A lone tyrosine sits on a helix in the middle of the site we are looking at, with greasy side chains and positive charges around it. It belongs to our target, a helix-turn-helix transcriptional regulator from a Candidatus Competibacteraceae bacterium.

Here is the target: MSDDVGHAIVIRRAILKMTQADLARRVGVTRNYISMIETGERPLTDDLLQKISAALGCKPEELTKWQQVA

And here is our starting binder, an antibody Fv: VH: QVQLVQSGAEVKKPGASVKVSCKASGYNFTDGYMVWVRQAPGQGLEWMGDLLVFFDDAFYSENFKGRVTMTRDTSTSTVYMELSSLRSEDTAVYYCARLDPVIGALSHWGQGTLVTVSS VL: DIQMTQSPSSLSASVGDRVTITCQASQDIENELSWYQQKPGKAPKLLIYYASNLADGVPSRFSGSGSGQDYTLTISSLQPEDFATYYCLQSYDKPYTFGQGTKLEIK

Folding the sequences together gives this model.
């Protein structure tokens, strides 16, 4: 479940040509924190999900419901 | 003028707990991380963990095996580190330090708090 | 865990000398390394961040270099106030780890 969100983040960052460091800066966290979110080593809280989705220019459900997107 | 002011020295017996405070001023308290680093007498620096302040999200070193807890009180701009089940090898100076995620480094340090654990 | 090996453990030098201190990481840390100075009884002070950037208020005689696994702190002309212990810190992956320190002493 958290692994699916992590993959969604990786894919959206790649589309925007954003590095982990770029996303981290916009969210106000370290690069390694983003890395842990993406690999599923760190759970994604609701507040952080909102910040990440905003930085990626998408809605939170576009990250949490990745596998449901056709 | 970023300033981190820590609580005073503590003397504890083995098995007790200690809670050290770190009051921040001169910057937006919820920006970035508060890090805790300790230094035993005559030894090097040891990273204990950090707290991502805005999200109240802590990450702890495994070396402490669940004995450490980091919390914050945004109304007083204060971070706390609590270390339980104290042992004599926990005798050290404990520092809080601000990590600015933009530079990825410990830009400002508290003055340190000596915790002495004696049997 | 990423291990940081700092060399030398201690160093004797004279005022005016050029001094180098090295840190080697057990893996590539992509320049996420910082250098700190600590004098007895005092908190550490940030000197260099992201391998090579001079922190605010730090004299220009301090410089950092390196990449990958190998990093160097250089003091170009040693001053009396530079006698201290120096530490590197990797902030690439948690747990963050310090080098064991280099004590720089007056000769």
């Amino acid at each position: 479940m958290s692994d699916d969100v992590g993959h969604a983040i990786v894919i959206r960052r790649a589309i925007l040509k954003m590095t982990q460091a770029d996303l981290a800066r916009r969210v106000g966290v370290t690069r390694n924190y983003i890395s842990m979110i993406e690999t599923g080593e760190r759970p994604l809280t609701d507040d952080l999900l909102q910040k990440i989705s905003a930085a990626l220019g998408c809605k939170p459900e576009e990250l949490t419901k990745w596998q449901q997107v056709a | 003028q970023v300033q981190l002011v820590q609580s005073g020295a503590e003397v504890k017996k083995p098995g007790a707990s200690v809670k050290v405070s770190c009051k921040a001023s001169g910057y937006n308290f919820t920006d970035g991380y508060m890090v805790w680093v300790r230094q035993a007498p005559g030894q090097g620096l040891e990273w204990m963990g950090d707290l991502l302040v805005f999200f109240d999200d802590a990450f702890y070193s495994e070396n402490f095996k669940g004995r450490v807890t980091m919390t914050r009180d945004t109304s007083t701009s204060t971070v706390y580190m609590e270390l339980s089940s104290l042992r004599s090898e926990d005798t050290a100076v404990y520092y809080c330090a601000r990590l600015d995620p933009v530079i990825g480094a410990l830009s400002h340090w508290g003055q340190g708090t000596l915790v002495t654990v004696s049997s | 865990d990423i291990q940081m090996t700092q060399s030398p453990s201690s160093l004797s030098a004279s005022v005016g000398d050029r001094v180098t201190i090295t840190c080697q990481a057990s893996q590539d840390i992509e320049n996420e390394l910082s250098w700190y100075q600590q004098k007895p009884g005092k908190a550490p002070k940030l000197l260099i961040y992201y391998a090579s950037n001079l922190a605010d208020g730090v004299p220009s005689r301090f410089s950092g270099s390196g990449s990958g696994q190998d990093y160097t702190l250089t003091i170009s002309s040693l001053q009396p106030e530079d006698f201290a212990t120096y530490y590197c810190l990797q902030s690439y992956d948690k747990p963050y780890t310090f080098g064991q320190g280099t004590k720089l002493e007056i000769k």

Nothing here rests on measurement; every structure and every effect is predicted. Binder residues carry HC or LC, for heavy or light chain, and are numbered sequentially along each chain. Residues without a prefix are the target's, so that central tyrosine is simply Y33. The parent is the best design so far.

## Trial 1: HC D57E

We begin in CDR-H2, where HC D57 leans on Y33, hydrogen-bonds to it and forms a salt bridge with R42. Computed against the parent, HC D57E is strongly negative for binding. The model cannot place the complex reliably, so we cannot see why a slightly longer acid costs so much here.

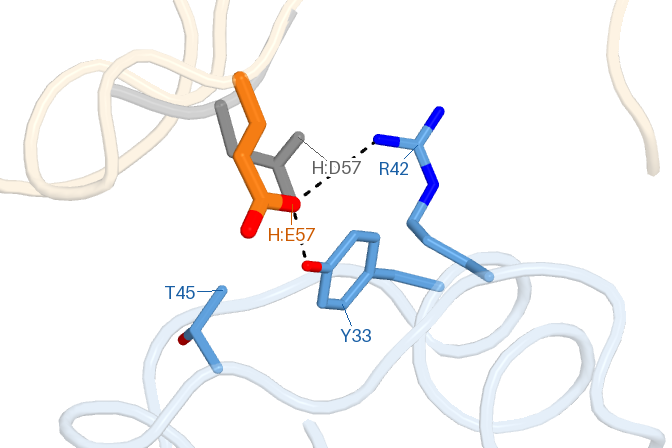
HC D57E, with the old side chain in gray, the new one in orange, and target Y33, R42 and T45 in blue. Dashes in these pictures mark polar contacts in a single prediction; some don't hold up in repeat predictions, and the text doesn't count them.

## Trial 2: HC P101S

HC P101, in CDR-H3, rests against the target loop of G28, V29 and T30. HC P101S appears highly detrimental to predicted binding, and no trustworthy arrangement emerges. Perhaps proline's rigid, nonpolar ring both shapes CDR-H3 and fits that loop.

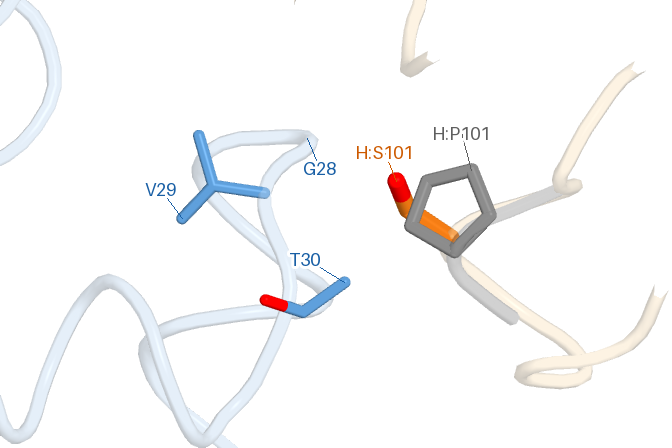
HC P101S beside target G28, V29 and T30.

## Trial 3: LC S52D and LC S91D

LC S52, in CDR-L2, has no lasting contact, while LC S91, in CDR-L3, makes a backbone hydrogen bond to N32. When both become aspartate, modelled binding is greatly weakened. Without a dependable structure, we cannot blame either mutation. The starting design is still the parent.

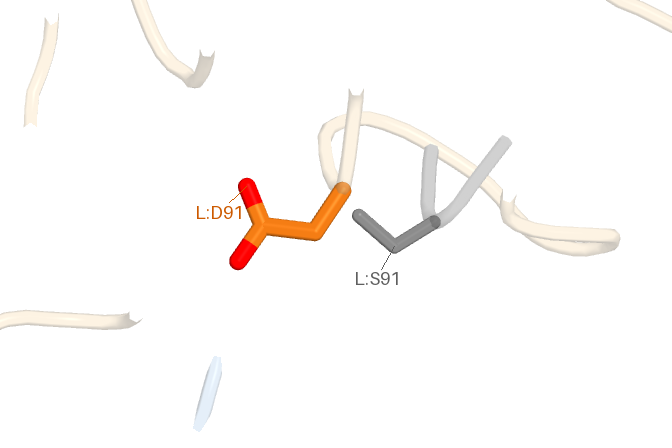
LC S91D, with no target residue near enough to draw.

## Trial 4: HC F55W

HC F55, in CDR-H2, lies against a target helix at D47, L48 and K51. If we put tryptophan there, the prediction is that binding will fall sharply. The docking becomes uncertain, so we can only guess that the double ring is too bulky.

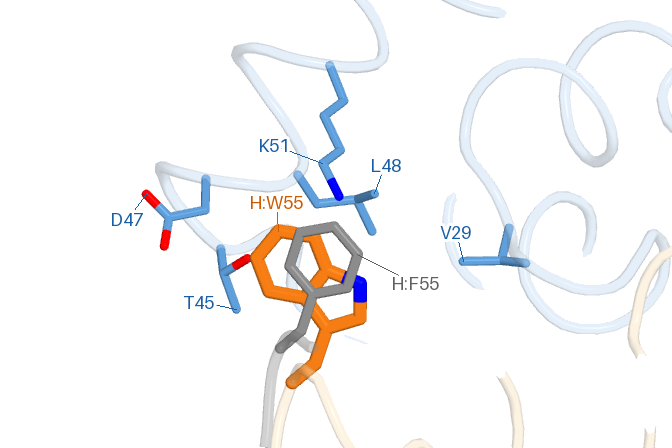
HC F55W among target V29, T45, D47, L48 and K51.

## Trial 5: LC K94Y

LC K94, in CDR-L3, only grazes N32 and M36. LC K94Y is expected to raise affinity substantially, and it gives us a new parent. The tyrosine settles against M36, although LC S91 loses its backbone bond to N32 and LC Y96 stops packing there. An aromatic ring probably suits methionine's nonpolar side chain better than a flexible, charged lysine does.

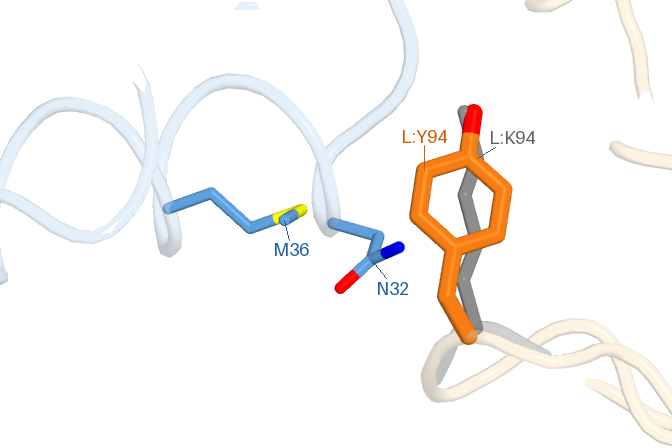
LC K94Y beside target N32 and M36.

## Trial 6: HC V102D, HC S107D and LC D93E

HC V102 and HC S107, in CDR-H3, have no stable hold on the target. LC D93, in CDR-L3, originally paired with R31 but now just brushes N32. Computed against the parent, the trio is positive for binding, and we carry it forward. HC D102 grazes R25, HC D107 stays unengaged, and LC E93 still brushes N32. Extra negative charge may suit this basic site, but the contacts single out no mutation.

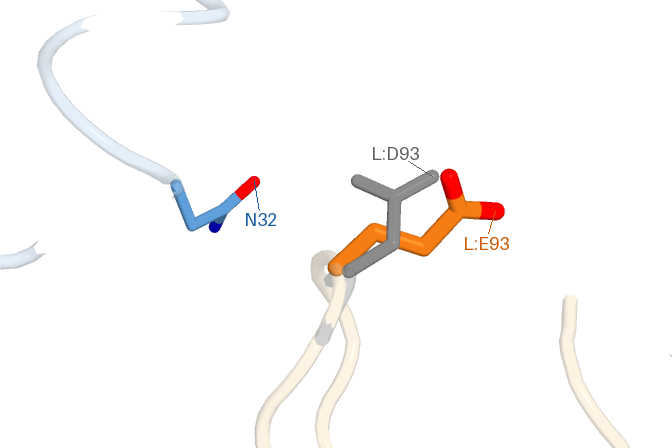
LC D93E beside target N32.

## Trial 7: HC D57E

We revisit HC D57E in the current parent, where the aspartate still holds Y33 and R42. This time it appears inconsequential for predicted binding, and the parent stays. Glutamate keeps the hydrogen bond and salt bridge, trading packing on Y33 for a hydrogen bond to T45, while HC F59 picks up M36. The effect of this mutation evidently depends on the rest of the binder.

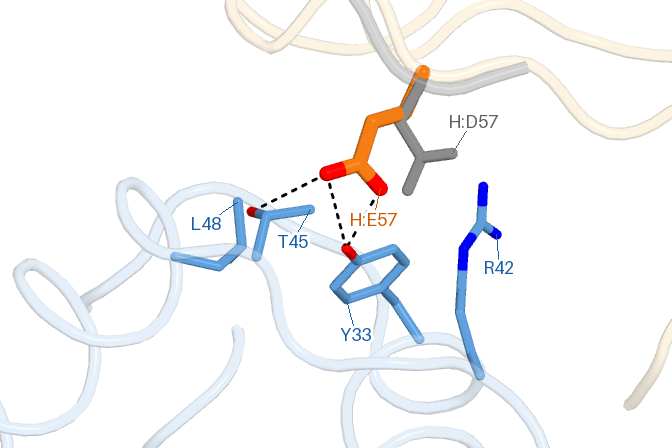
HC D57E among target Y33, R42, T45 and L48.

## Trial 8: HC F54I

HC F54, in CDR-H2, lies along K51. When isoleucine replaces it, modelled binding is essentially unchanged, and we keep the parent. The new side chain hardly reaches K51, which suggests that the ring's packing contributes little.

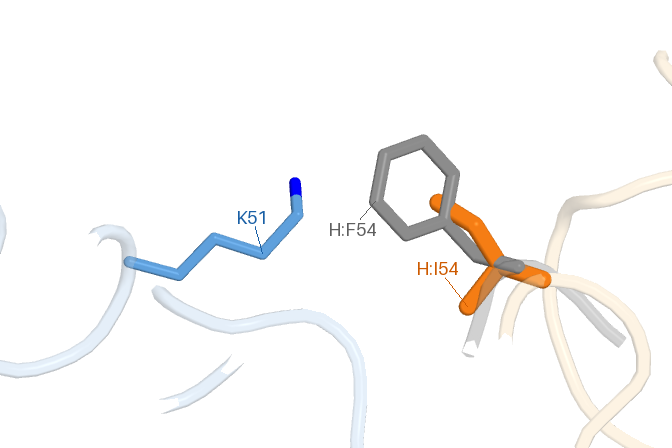
HC F54I beside target K51.

## Trial 9: HC D57L

Back to HC D57, the partner of Y33 and R42. If we apply HC D57L, binding is predicted to go down. Leucine nestles against T45 and L48, and HC Y33 now meets target Y33, but the acid's hydrogen bond and salt bridge are gone. Nonpolar contact seems an inadequate replacement for them.

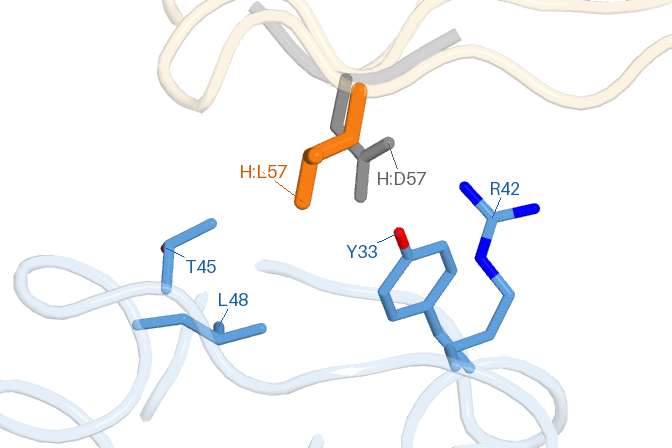
HC D57L among target Y33, R42, T45 and L48.

## Trial 10: HC F55V and LC Y92T

HC F55 covers D47, L48 and K51, while LC Y92, in CDR-L3, rests on R31 and makes a backbone hydrogen bond to it. The two mutations are expected to leave affinity about intact, so the parent stands.

Valine retains only L48, but HC F54 gains V29 and L48, and HC Y33 packs against target Y33 as HC D57 ceases to. Threonine keeps the backbone bond and swaps packing for further hydrogen bonding to R31. Gains and losses may simply cancel.

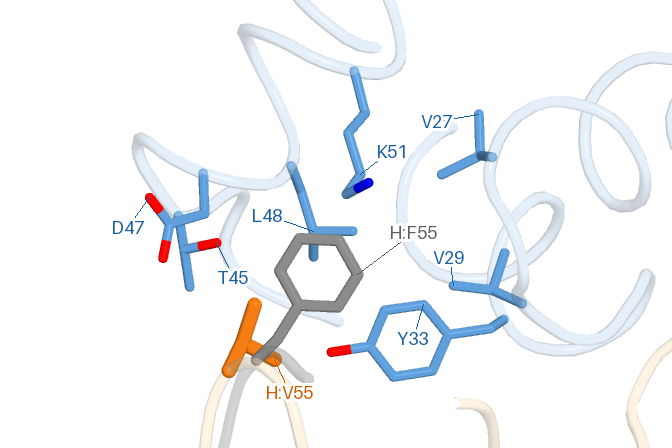
HC F55V with nearby target residues, including V29, D47, L48 and K51.

## Trial 11: HC Y33R, HC A58I and HC P101V

HC Y33, in CDR-H1, sits against V29 and T30 and hydrogen-bonds to T30. HC P101 covers the same loop, and HC A58, in CDR-H2, makes a backbone bond to R42. Computed against the parent, this set is strongly negative for binding, with no credible complex to inspect. Disturbing the grip on that loop is a plausible cause, though we cannot separate the mutations.

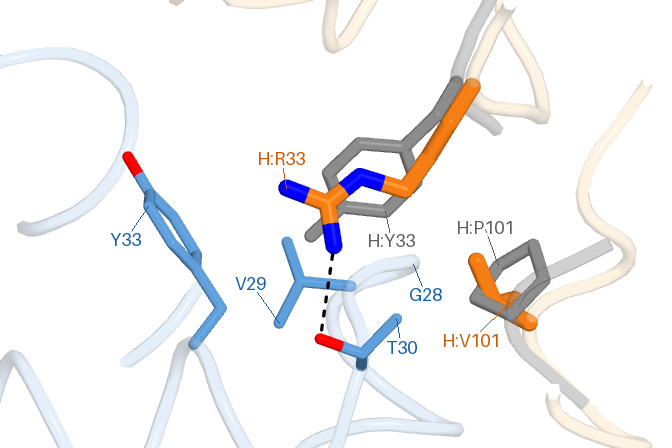
HC P101V and HC Y33R around target G28, V29, T30 and Y33.

## Trial 12: HC D57E, LC E32D and LC E93D

Here three acids change length. HC D57 holds Y33 and R42, LC E32 in CDR-L1 lies along R31 in a salt bridge, and LC E93 skims N32. The combination appears highly detrimental to predicted binding.

The salt bridges survive and LC D93 still skims N32, but LC D32 no longer packs against R31, nor HC E57 against Y33, and HC A58 loses its bond to R42. Since HC D57E alone is neutral in this parent, suspicion falls on the shortened LC acids, alone or in combination with it.

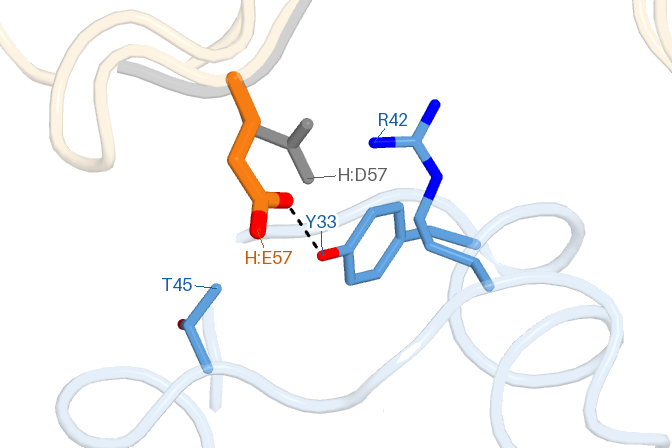
HC D57E beside target Y33, R42 and T45.

## Trial 13: HC F54E and HC D57E

HC F54 rests on K51, and HC D57 engages Y33 and R42. When both become glutamate, modelled binding is improved, and this becomes the parent. HC E54 forms a salt bridge with K51. HC E57 keeps the aspartate's contacts and adds a hydrogen bond to T45, while HC A58 lets go of R42.

Given the flat result in trial 7, the gain likely comes from HC F54E, perhaps helped by its partner. Matching the lysine's charge seems worth more than covering it with a ring.

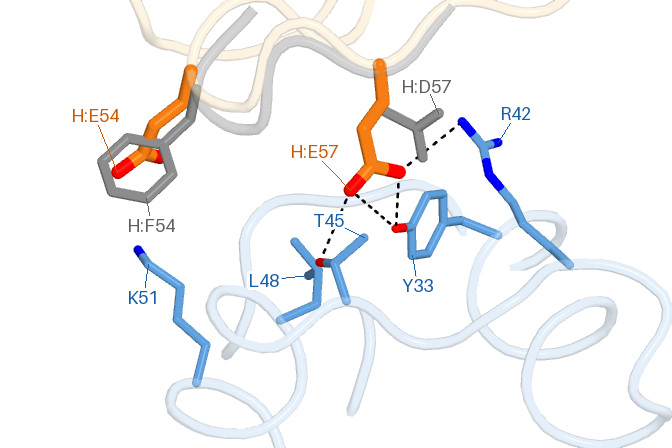
HC D57E and HC F54E among target Y33, R42, T45, L48 and K51.

## Trial 14: HC L52S and HC F59D

In CDR-H2, HC L52 presses against V29 and Y33, and HC F59 against M36. If we make both mutations, binding is predicted to drop steeply. Serine holds nothing steadily, the binder shifts, and HC P101 loses T30. The aspartate does form a salt bridge with R42, but that apparently cannot repay the lost hydrophobic contact.

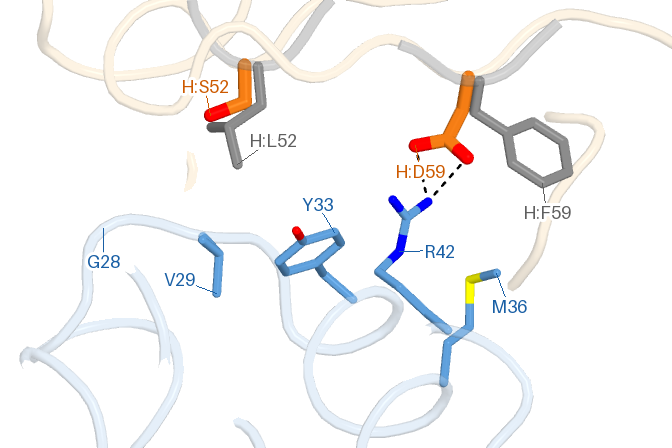
HC L52S and HC F59D around target G28, V29, Y33, M36 and R42.

## Trial 15: HC F55I and LC Y94V

HC F55 spans D47, L48 and K51, and LC Y94 covers M36. Replacing both rings with branched side chains is expected to lower affinity greatly. Isoleucine misses K51, while valine still reaches M36. HC F59 gains R42, but HC L52 loses V29 and HC E57 its bond to T45. Because trial 10 tolerates a smaller residue at HC position 55, losing the tyrosine may matter more, though neither mutation is tested alone.

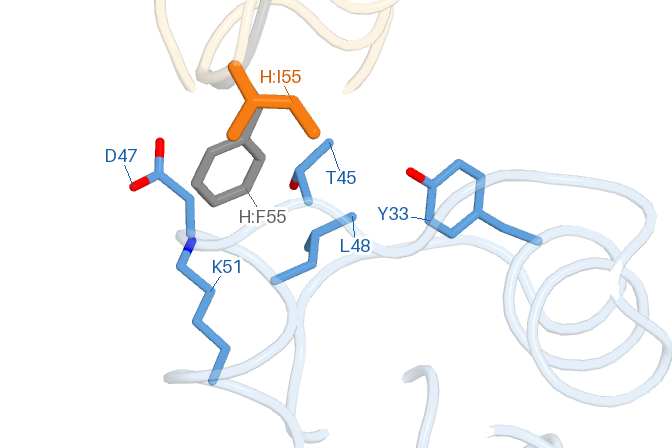
HC F55I among target Y33, T45, D47, L48 and K51.

## What this target wants

The best design comes from trial 13 and is predicted to bind far better than the start. It carries HC F54E, HC D57E, HC V102D, HC S107D, LC D93E and LC K94Y.

Here is its sequence: VH: QVQLVQSGAEVKKPGASVKVSCKASGYNFTDGYMVWVRQAPGQGLEWMGDLLVEFDEAFYSENFKGRVTMTRDTSTSTVYMELSSLRSEDTAVYYCARLDPDIGALDHWGQGTLVTVSS VL: DIQMTQSPSSLSASVGDRVTITCQASQDIENELSWYQQKPGKAPKLLIYYASNLADGVPSRFSGSGSGQDYTLTISSLQPEDFATYYCLQSYEYPYTFGQGTKLEIK

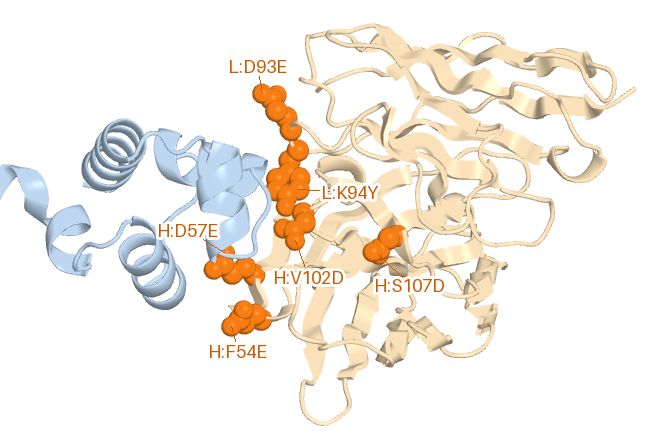
The final complex, with the target in pale blue, the binder in pale orange, and side chains that differ from the start as orange spheres.

The predictions favor a nonpolar center. HC Y33 and HC P101 hold the loop around V29 and T30, HC L52 meets V29 and Y33, and HC F55 covers the helix at L48. HC F59 and LC Y94 bring aromatic rings to M36, and that tyrosine gives the clearest gain from a single mutation.

Around this center, they favor acids facing the target's positive charges: HC E54 for K51, an acid at HC position 57 for R42 and Y33, and LC E32, alongside LC Y92, for R31.

They argue against serine at HC position 101, tryptophan at HC position 55 and leucine at HC position 57. More tentatively, since those mutations come in groups, they discourage shortening the LC acids or making the central hydrophobic residues polar. The favored binder pairs the surrounding charges while keeping its central packing intact.